# Changing a minibinder against the melibiose operon regulatory protein

The target is the melibiose operon regulatory protein of Stieleria maiorica, or possibly one domain of it.

Target sequence: MTLNTLITRHRVAETQRLLVTSDEQILNIALESGFDSLSRFNRAFKDVTGTKPRSFRKSCRVPITAP

Starting binder: SYAARLKREAERILRRAVRREGPSRMLELVRDYIDEVVDLYRDGRDGEAREMAEGFEILVIEDPNPYVQELMRLLMAN

Backbone model:
Amino acid sequence: MTLNTLITRHRVAETQRLLVTSDEQILNIALESGFDSLSRFNRAFKDVTGTKPRSFRKSCRVPITAP
Amino acid sequence: SYAARLKREAERILRRAVRREGPSRMLELVRDYIDEVVDLYRDGRDGEAREMAEGFEILVIEDPNPYVQELMRLLMAN
């Protein structure tokens, strides 16, 4: 595992945390993530998590009243 | 060409955004993304360009910024 792979996984983990813990706009989260392009942000997130940031956030937002 | 028209229309929207909101790092990242899409069309890689346009839509479909919404609609109008 390379240093670049470790850095990428760390950035994606921080992105996941912001997606879960805030309602911040995805463009703003991408800006904060340390990636230097939106295309690298999209690719890295998909490569690490298998899904997209919006879909990941939705999957973590289960209503409290759900059965 | 389609690529040239897309670039001209995107730059028109981006210049309005900078005039109204001021320059920002976010707008530069958006410009760079759109330039990647334009370059793919310019290279005849239309399928890859459309996939990237869909990637932008996913990032921004709920973003409240009206200029970002105009850019999304431009890219998705193909």

Every structure and every verdict on binding here comes from a prediction, and none from a measurement.

1. Val60Trp, in the binder's third helix, is predicted to diminish binding sharply compared with the starting design, which remains the reference. Valine rests against target Leu27. Tryptophan also reaches target Leu38, but binder Ile61 and Pro64 lose touch with target Arg54 and Gln25, suggesting that the bulky ring displaces the neighbouring binder loop.

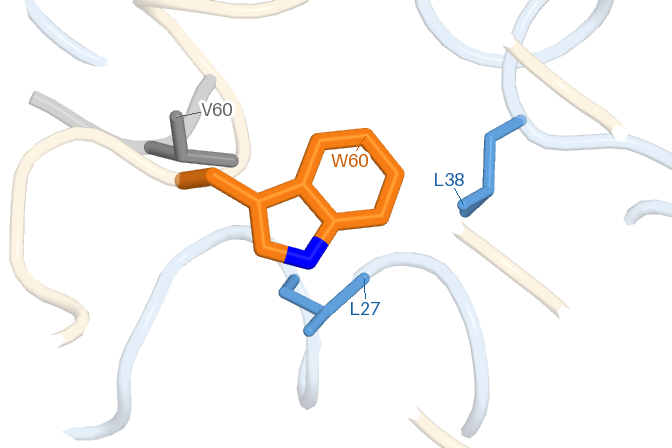
Val60Trp beside target Leu27 and Leu38, with the old side chain gray, the new one orange and target residues blue. These views use one predicted model apiece and draw its polar contacts as dashes; some don't hold up in repeat predictions, and the text doesn't count them.

2. The Leu29Gln mutant, changed in the second helix, is more likely to bind, by the model, and becomes the reference. Glutamine keeps leucine's contacts with target Leu31 and Leu38, and hydrogen-bonds to the backbone of target Asp36, which leucine merely touches. Binder Tyr33 also gains a hydrogen bond to target Asn42. Whether either bond causes the gain is uncertain.

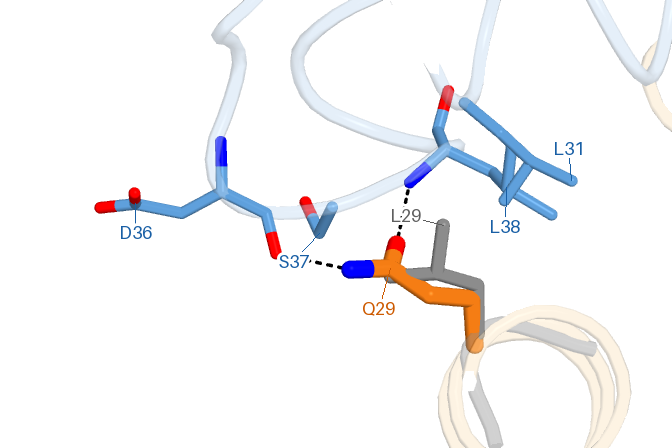
Leu29Gln with target Leu31, Asp36, Ser37 and Leu38.

3. Arg25Met + Leu59Ile greatly diminishes predicted binding. In the second helix, methionine gives up arginine's hydrogen bond to the backbone of target Leu31 and only grazes that residue. In the third, isoleucine shifts from target Leu38 and Phe41 toward Ile26 and Leu27, and loses a backbone hydrogen bond with the latter. Either change could be responsible.

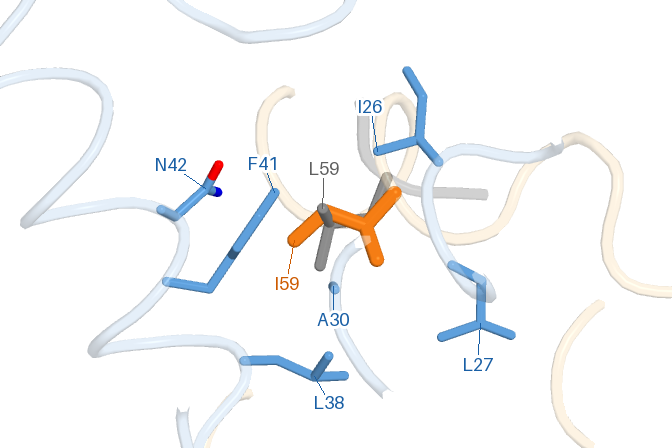
Leu59Ile among target Ile26, Leu27, Leu38, Phe41 and Asn42.

4. Gly55Asp + Met72Arg is predicted to boost binding, and both changes enter the reference. In the third helix, glycine's backbone hydrogen bond to target Asn42 gives way to a salt bridge from aspartate to target Lys52, and binder Tyr33 also releases Asn42. Position 72, in the fourth helix, has no lasting target contact before or after. The charge pair is the likelier cause, though neither change is tested alone.

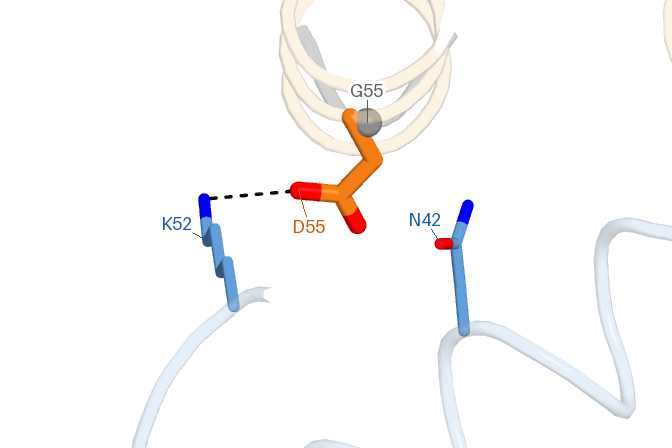
Gly55Asp near target Asn42 and Lys52.

5. With Tyr33His, in the second helix, the design is far less likely to bind, by the model. Both rings lie against target Leu38 and Ser39, so the contacts do not explain the drop. The smaller, more polar histidine may cover this surface less well.

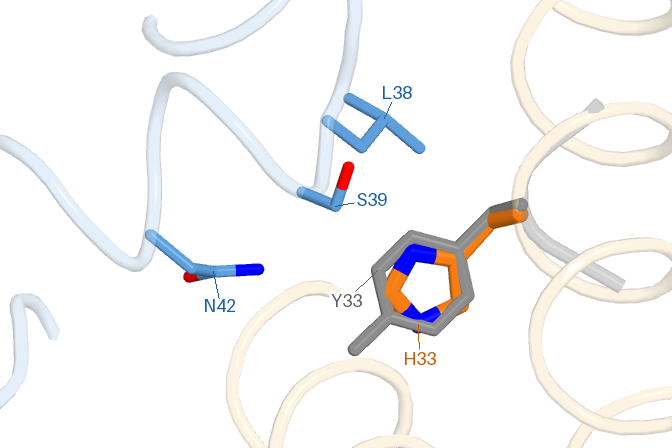
Tyr33His beside target Leu38, Ser39 and Asn42.

6. Gln29Tyr + Leu59Val diminishes modelled binding. Tyrosine keeps glutamine's contacts with target Leu31 and Leu38 and adds hydrogen bonds to the target backbone at Ala30 and Ser37. Valine picks up target Ile26 and Leu27 but loses Phe41, while binder Arg25 loses its bond to target Leu31. Added contacts do not guarantee a better prediction, and the two effects cannot be separated here.

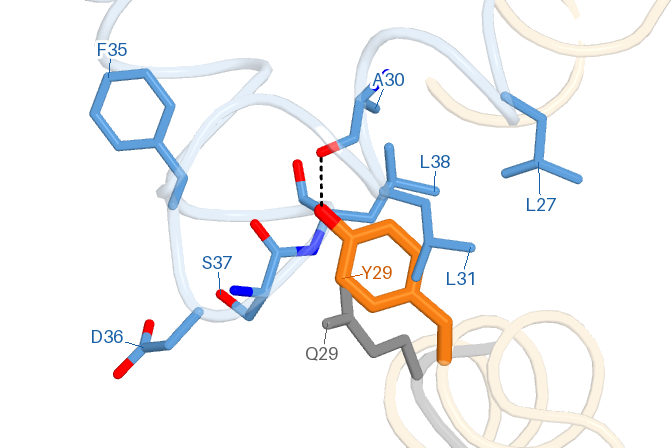
Gln29Tyr with target Ala30, Leu31, Ser37 and Leu38.

7. The model finds Met26Asp + Asp63Leu much less likely to bind. In the reference, Met26 on the binder's second helix covers target Leu27 and Leu31, while its loop residue Asp63 brushes target Gln25 and Leu27. The mutant cannot be placed reliably on the target. A charge facing leucines is a plausible but unproven cause.

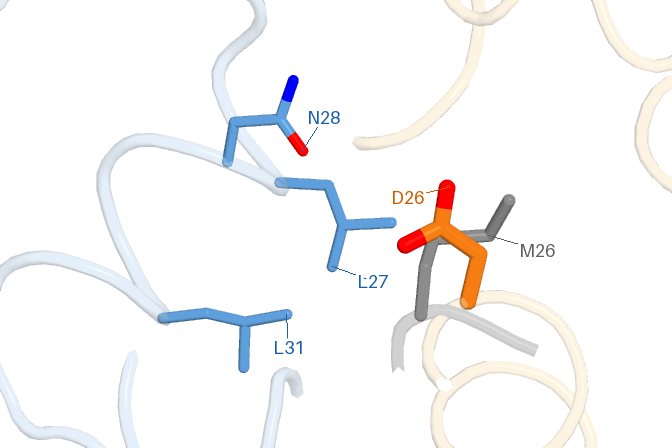
Met26Asp near target Leu27, Asn28 and Leu31.

8. Arg25Asn + Ile58Val leaves predicted binding about the same, and neither change is kept. Asparagine only skims target Leu31, without arginine's bond to its backbone, which suggests that this bond is dispensable. In the third helix, valine leans on target Lys52 as isoleucine does.

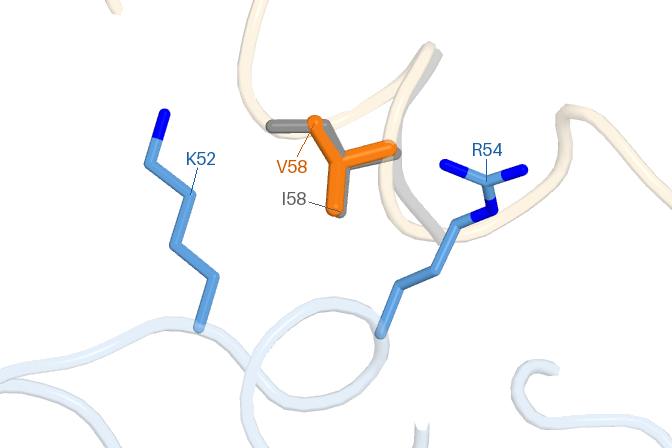
Ile58Val beside target Lys52 and Arg54.

9. Glu62Asp, in the loop after the third helix, is about as likely to bind as the reference, by the model. Either acid forms a salt bridge with target Arg54, whose flexible side chain may accommodate the shorter partner. Glutamate stays.

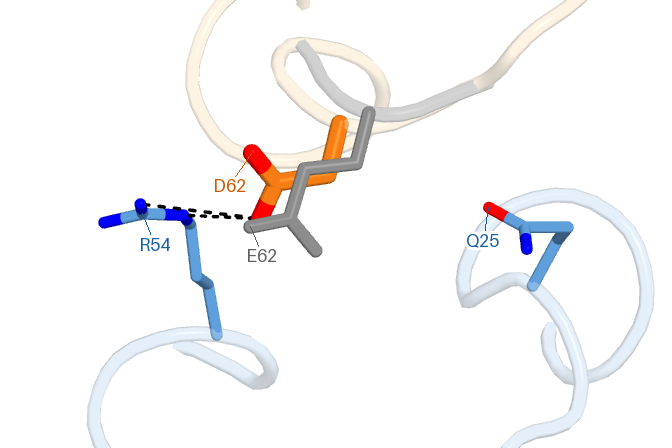
Glu62Asp with target Gln25 and Arg54.

10. Leu59Phe is expected to diminish binding severely. Leucine nestles against target Leu38 and Phe41. Phenylalanine keeps Phe41, trades Leu38 for target Asn42 and forms a backbone hydrogen bond with target Leu27. Although binder Asp55 and Ile58 also gain contacts, the rigid ring probably fits this hydrophobic site less well than leucine.

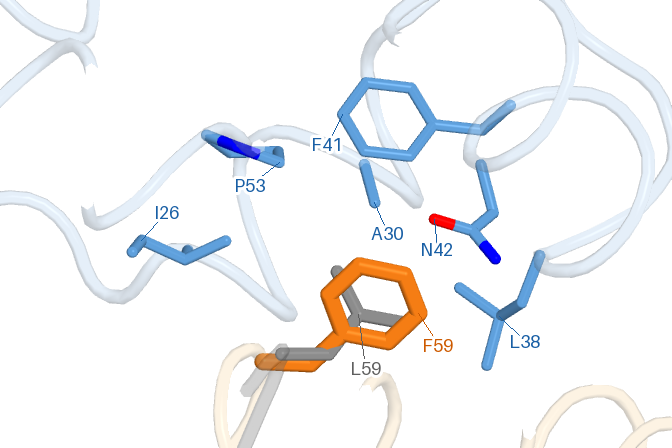
Leu59Phe among target Ile26, Leu38, Phe41 and Asn42.

11. Predicted binding holds steady with the loop change Ile61Val, which is not adopted. Both side chains sit against target Arg54, so isoleucine's extra methyl group appears to add little.

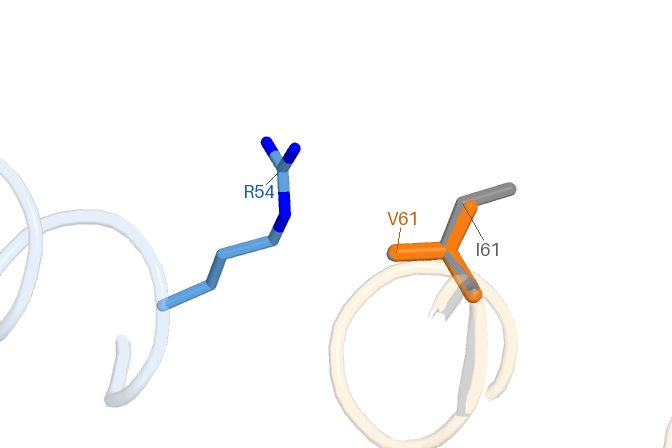
Ile61Val beside target Arg54.

12. Gln29Met makes no clear difference to modelled binding, and glutamine stays. Methionine extends beyond target Leu31 and Leu38 to Leu27, Asp36 and Ser37. Elsewhere some contacts form, but binder Leu59 leaves target Phe41 and binder Arg25 loses its hydrogen bond. Gains and losses may cancel.

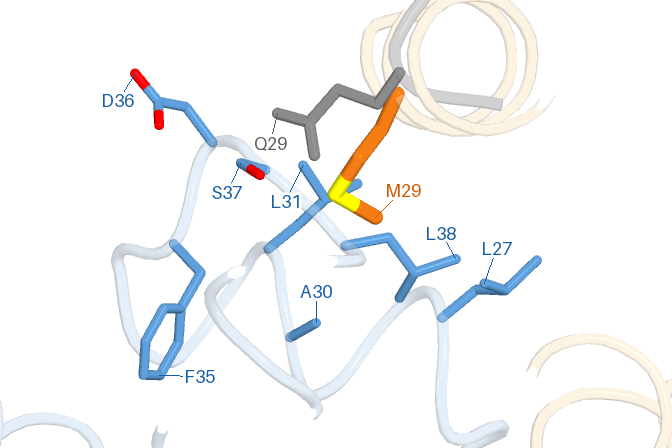
Gln29Met with target Leu27, Leu31, Asp36, Ser37 and Leu38.

13. The Gln29His mutant matches the reference in predicted binding and is set aside. Histidine meets target Leu31 and Leu38, as glutamine does. Since methionine also serves, and the current reference lacks the bond to target Asp36, that bond seems unnecessary. The contacts leave leucine's poorer showing at this position unexplained.

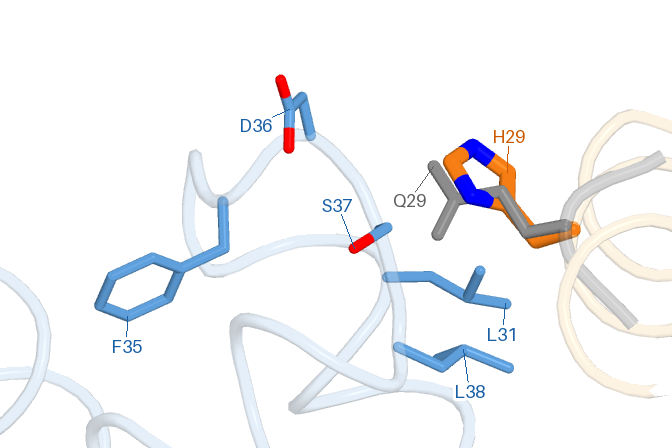
Gln29His near target Leu31, Asp36 and Leu38.

14. Met52Tyr + Val60Pro makes binding far less likely, by the model. In the reference, these third-helix residues lightly touch target Ser39 and press on target Leu27, respectively. No dependable arrangement emerges for the mutant complex. Proline lacks a backbone amide hydrogen and may distort the end of the helix, but tyrosine could also contribute.

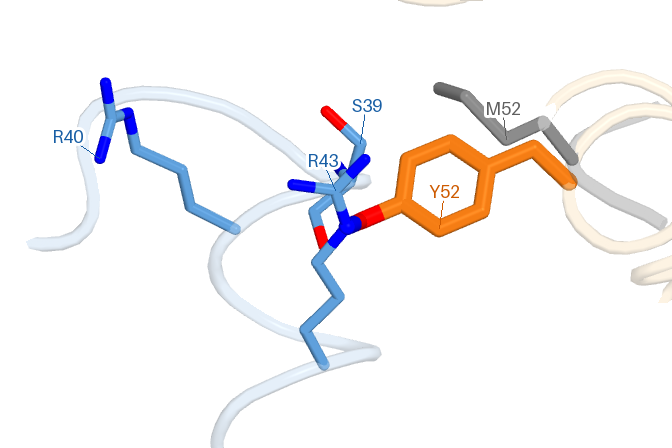
Met52Tyr beside target Ser39, Arg40 and Arg43.

15. Leu59Tyr strongly diminishes computed binding. Tyrosine retains leucine's contacts with target Leu38 and Phe41, reaches Pro53 and hydrogen-bonds to Asn42. However, binder Gln29 leaves target Leu38, and binder Ile61 and Pro64 lose their partners. Taken with phenylalanine, this suggests that an aromatic ring is too bulky here.

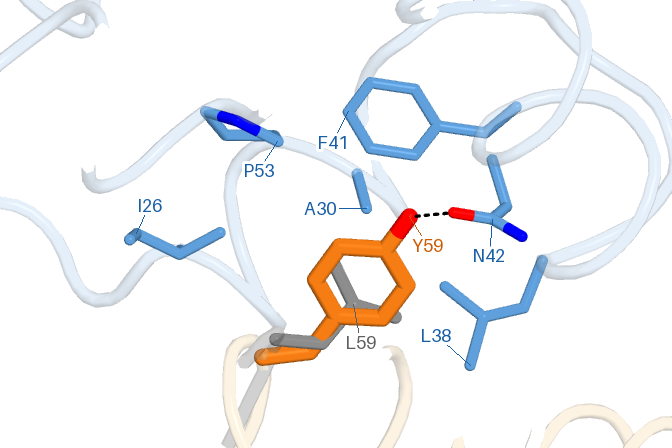
Leu59Tyr among target Leu38, Phe41, Asn42 and Pro53.

16. Ile58Asp boosts predicted binding and becomes the reference. Isoleucine touches only target Lys52, whereas aspartate also lies against target Arg54 and hydrogen-bonds to its backbone. Binder Glu62 gains packing against that arginine too. An acid probably suits this basic patch, accepting a hydrogen bond that the side chains of isoleucine and valine cannot.

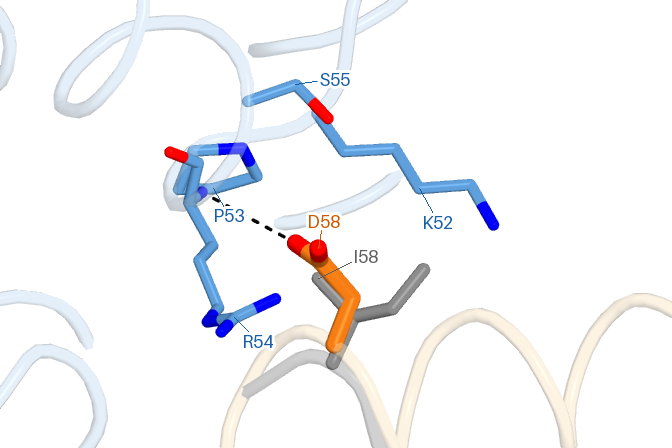
Ile58Asp with target Lys52, Pro53, Arg54 and Ser55.

17. Tyr2Asn, in the first helix, has no appreciable effect on predicted binding and is not kept. Neither residue makes a persistent contact with the target, which fits the neutral result.

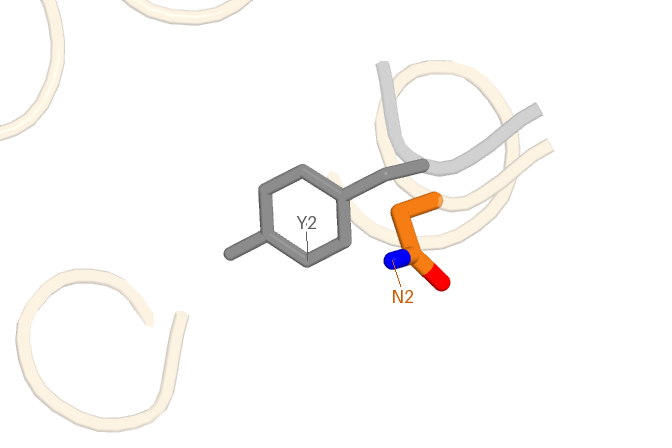
Tyr2Asn, with no target residue close enough to draw.

18. With the loop change Asp63Tyr, the design is about equally likely to bind, by the model, so the reference stands. Aspartate now touches target Leu27, and tyrosine adds target Gln25. Binder Gln29 and Asp55 gain hydrogen bonds, but binder Leu59 loses target Ile26, Leu27 and Leu38, perhaps offsetting them.

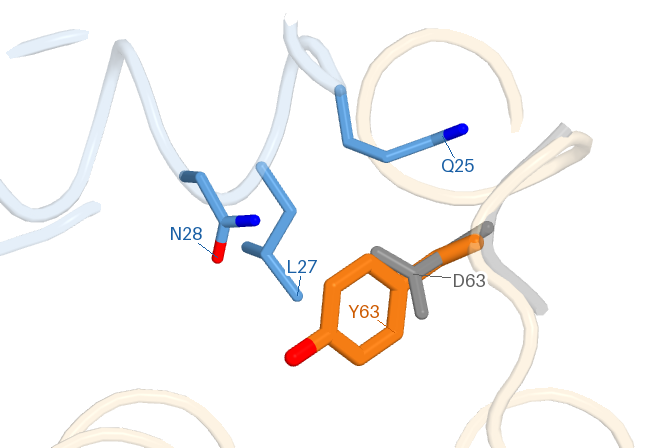
Asp63Tyr near target Gln25, Leu27 and Asn28.

The best design overall is mutant 16, carrying Leu29Gln + Gly55Asp + Ile58Asp + Met72Arg. By the model, it is far more likely to bind than the starting design, and its interface is predicted with confidence.

Final binder: SYAARLKREAERILRRAVRREGPSRMLEQVRDYIDEVVDLYRDGRDGEAREMAEDFEDLVIEDPNPYVQELRRLLMAN

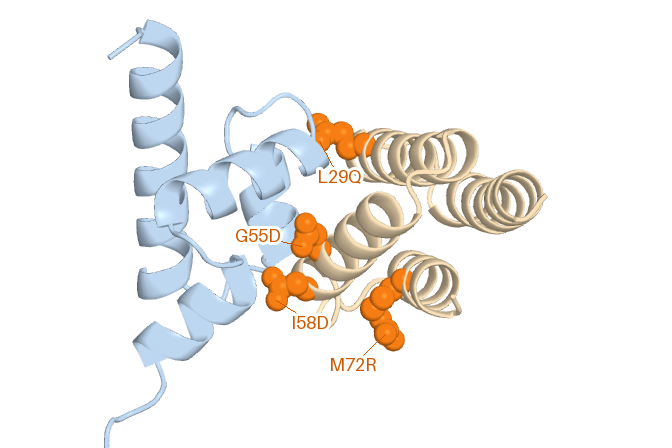
The final complex, with the target pale blue, the binder pale orange and side chains that differ from the start as orange spheres.

The predictions favor a binder that covers the target's hydrophobic patch with side chains of suitable size. Binder Leu59 sits against target Ile26, Leu27, Leu38 and Phe41, while binder Met26, Val60 and Val68 gather around target Leu27. Over target Leu38 and Ser39, position 33 prefers tyrosine to histidine, and binder Glu36 hydrogen-bonds to that serine. Position 29 is more tolerant: glutamine improves on leucine, and methionine or histidine does about as well as glutamine.

They also favor acids facing the target's basic patch. Binder Glu51 pairs with target Lys46, binder Asp55 with target Lys46 and Lys52, and either acid at position 62 with target Arg54. Binder Asp58, bonded to that arginine's backbone, offers the clearest evidence because it is tested alone.

The changes to avoid, by the model, are aromatic rings at position 59, tryptophan at 60 and histidine at 33. Aspartate at 26, proline at 60 and isoleucine or valine at 59 are also suspect, although each appears only alongside another change.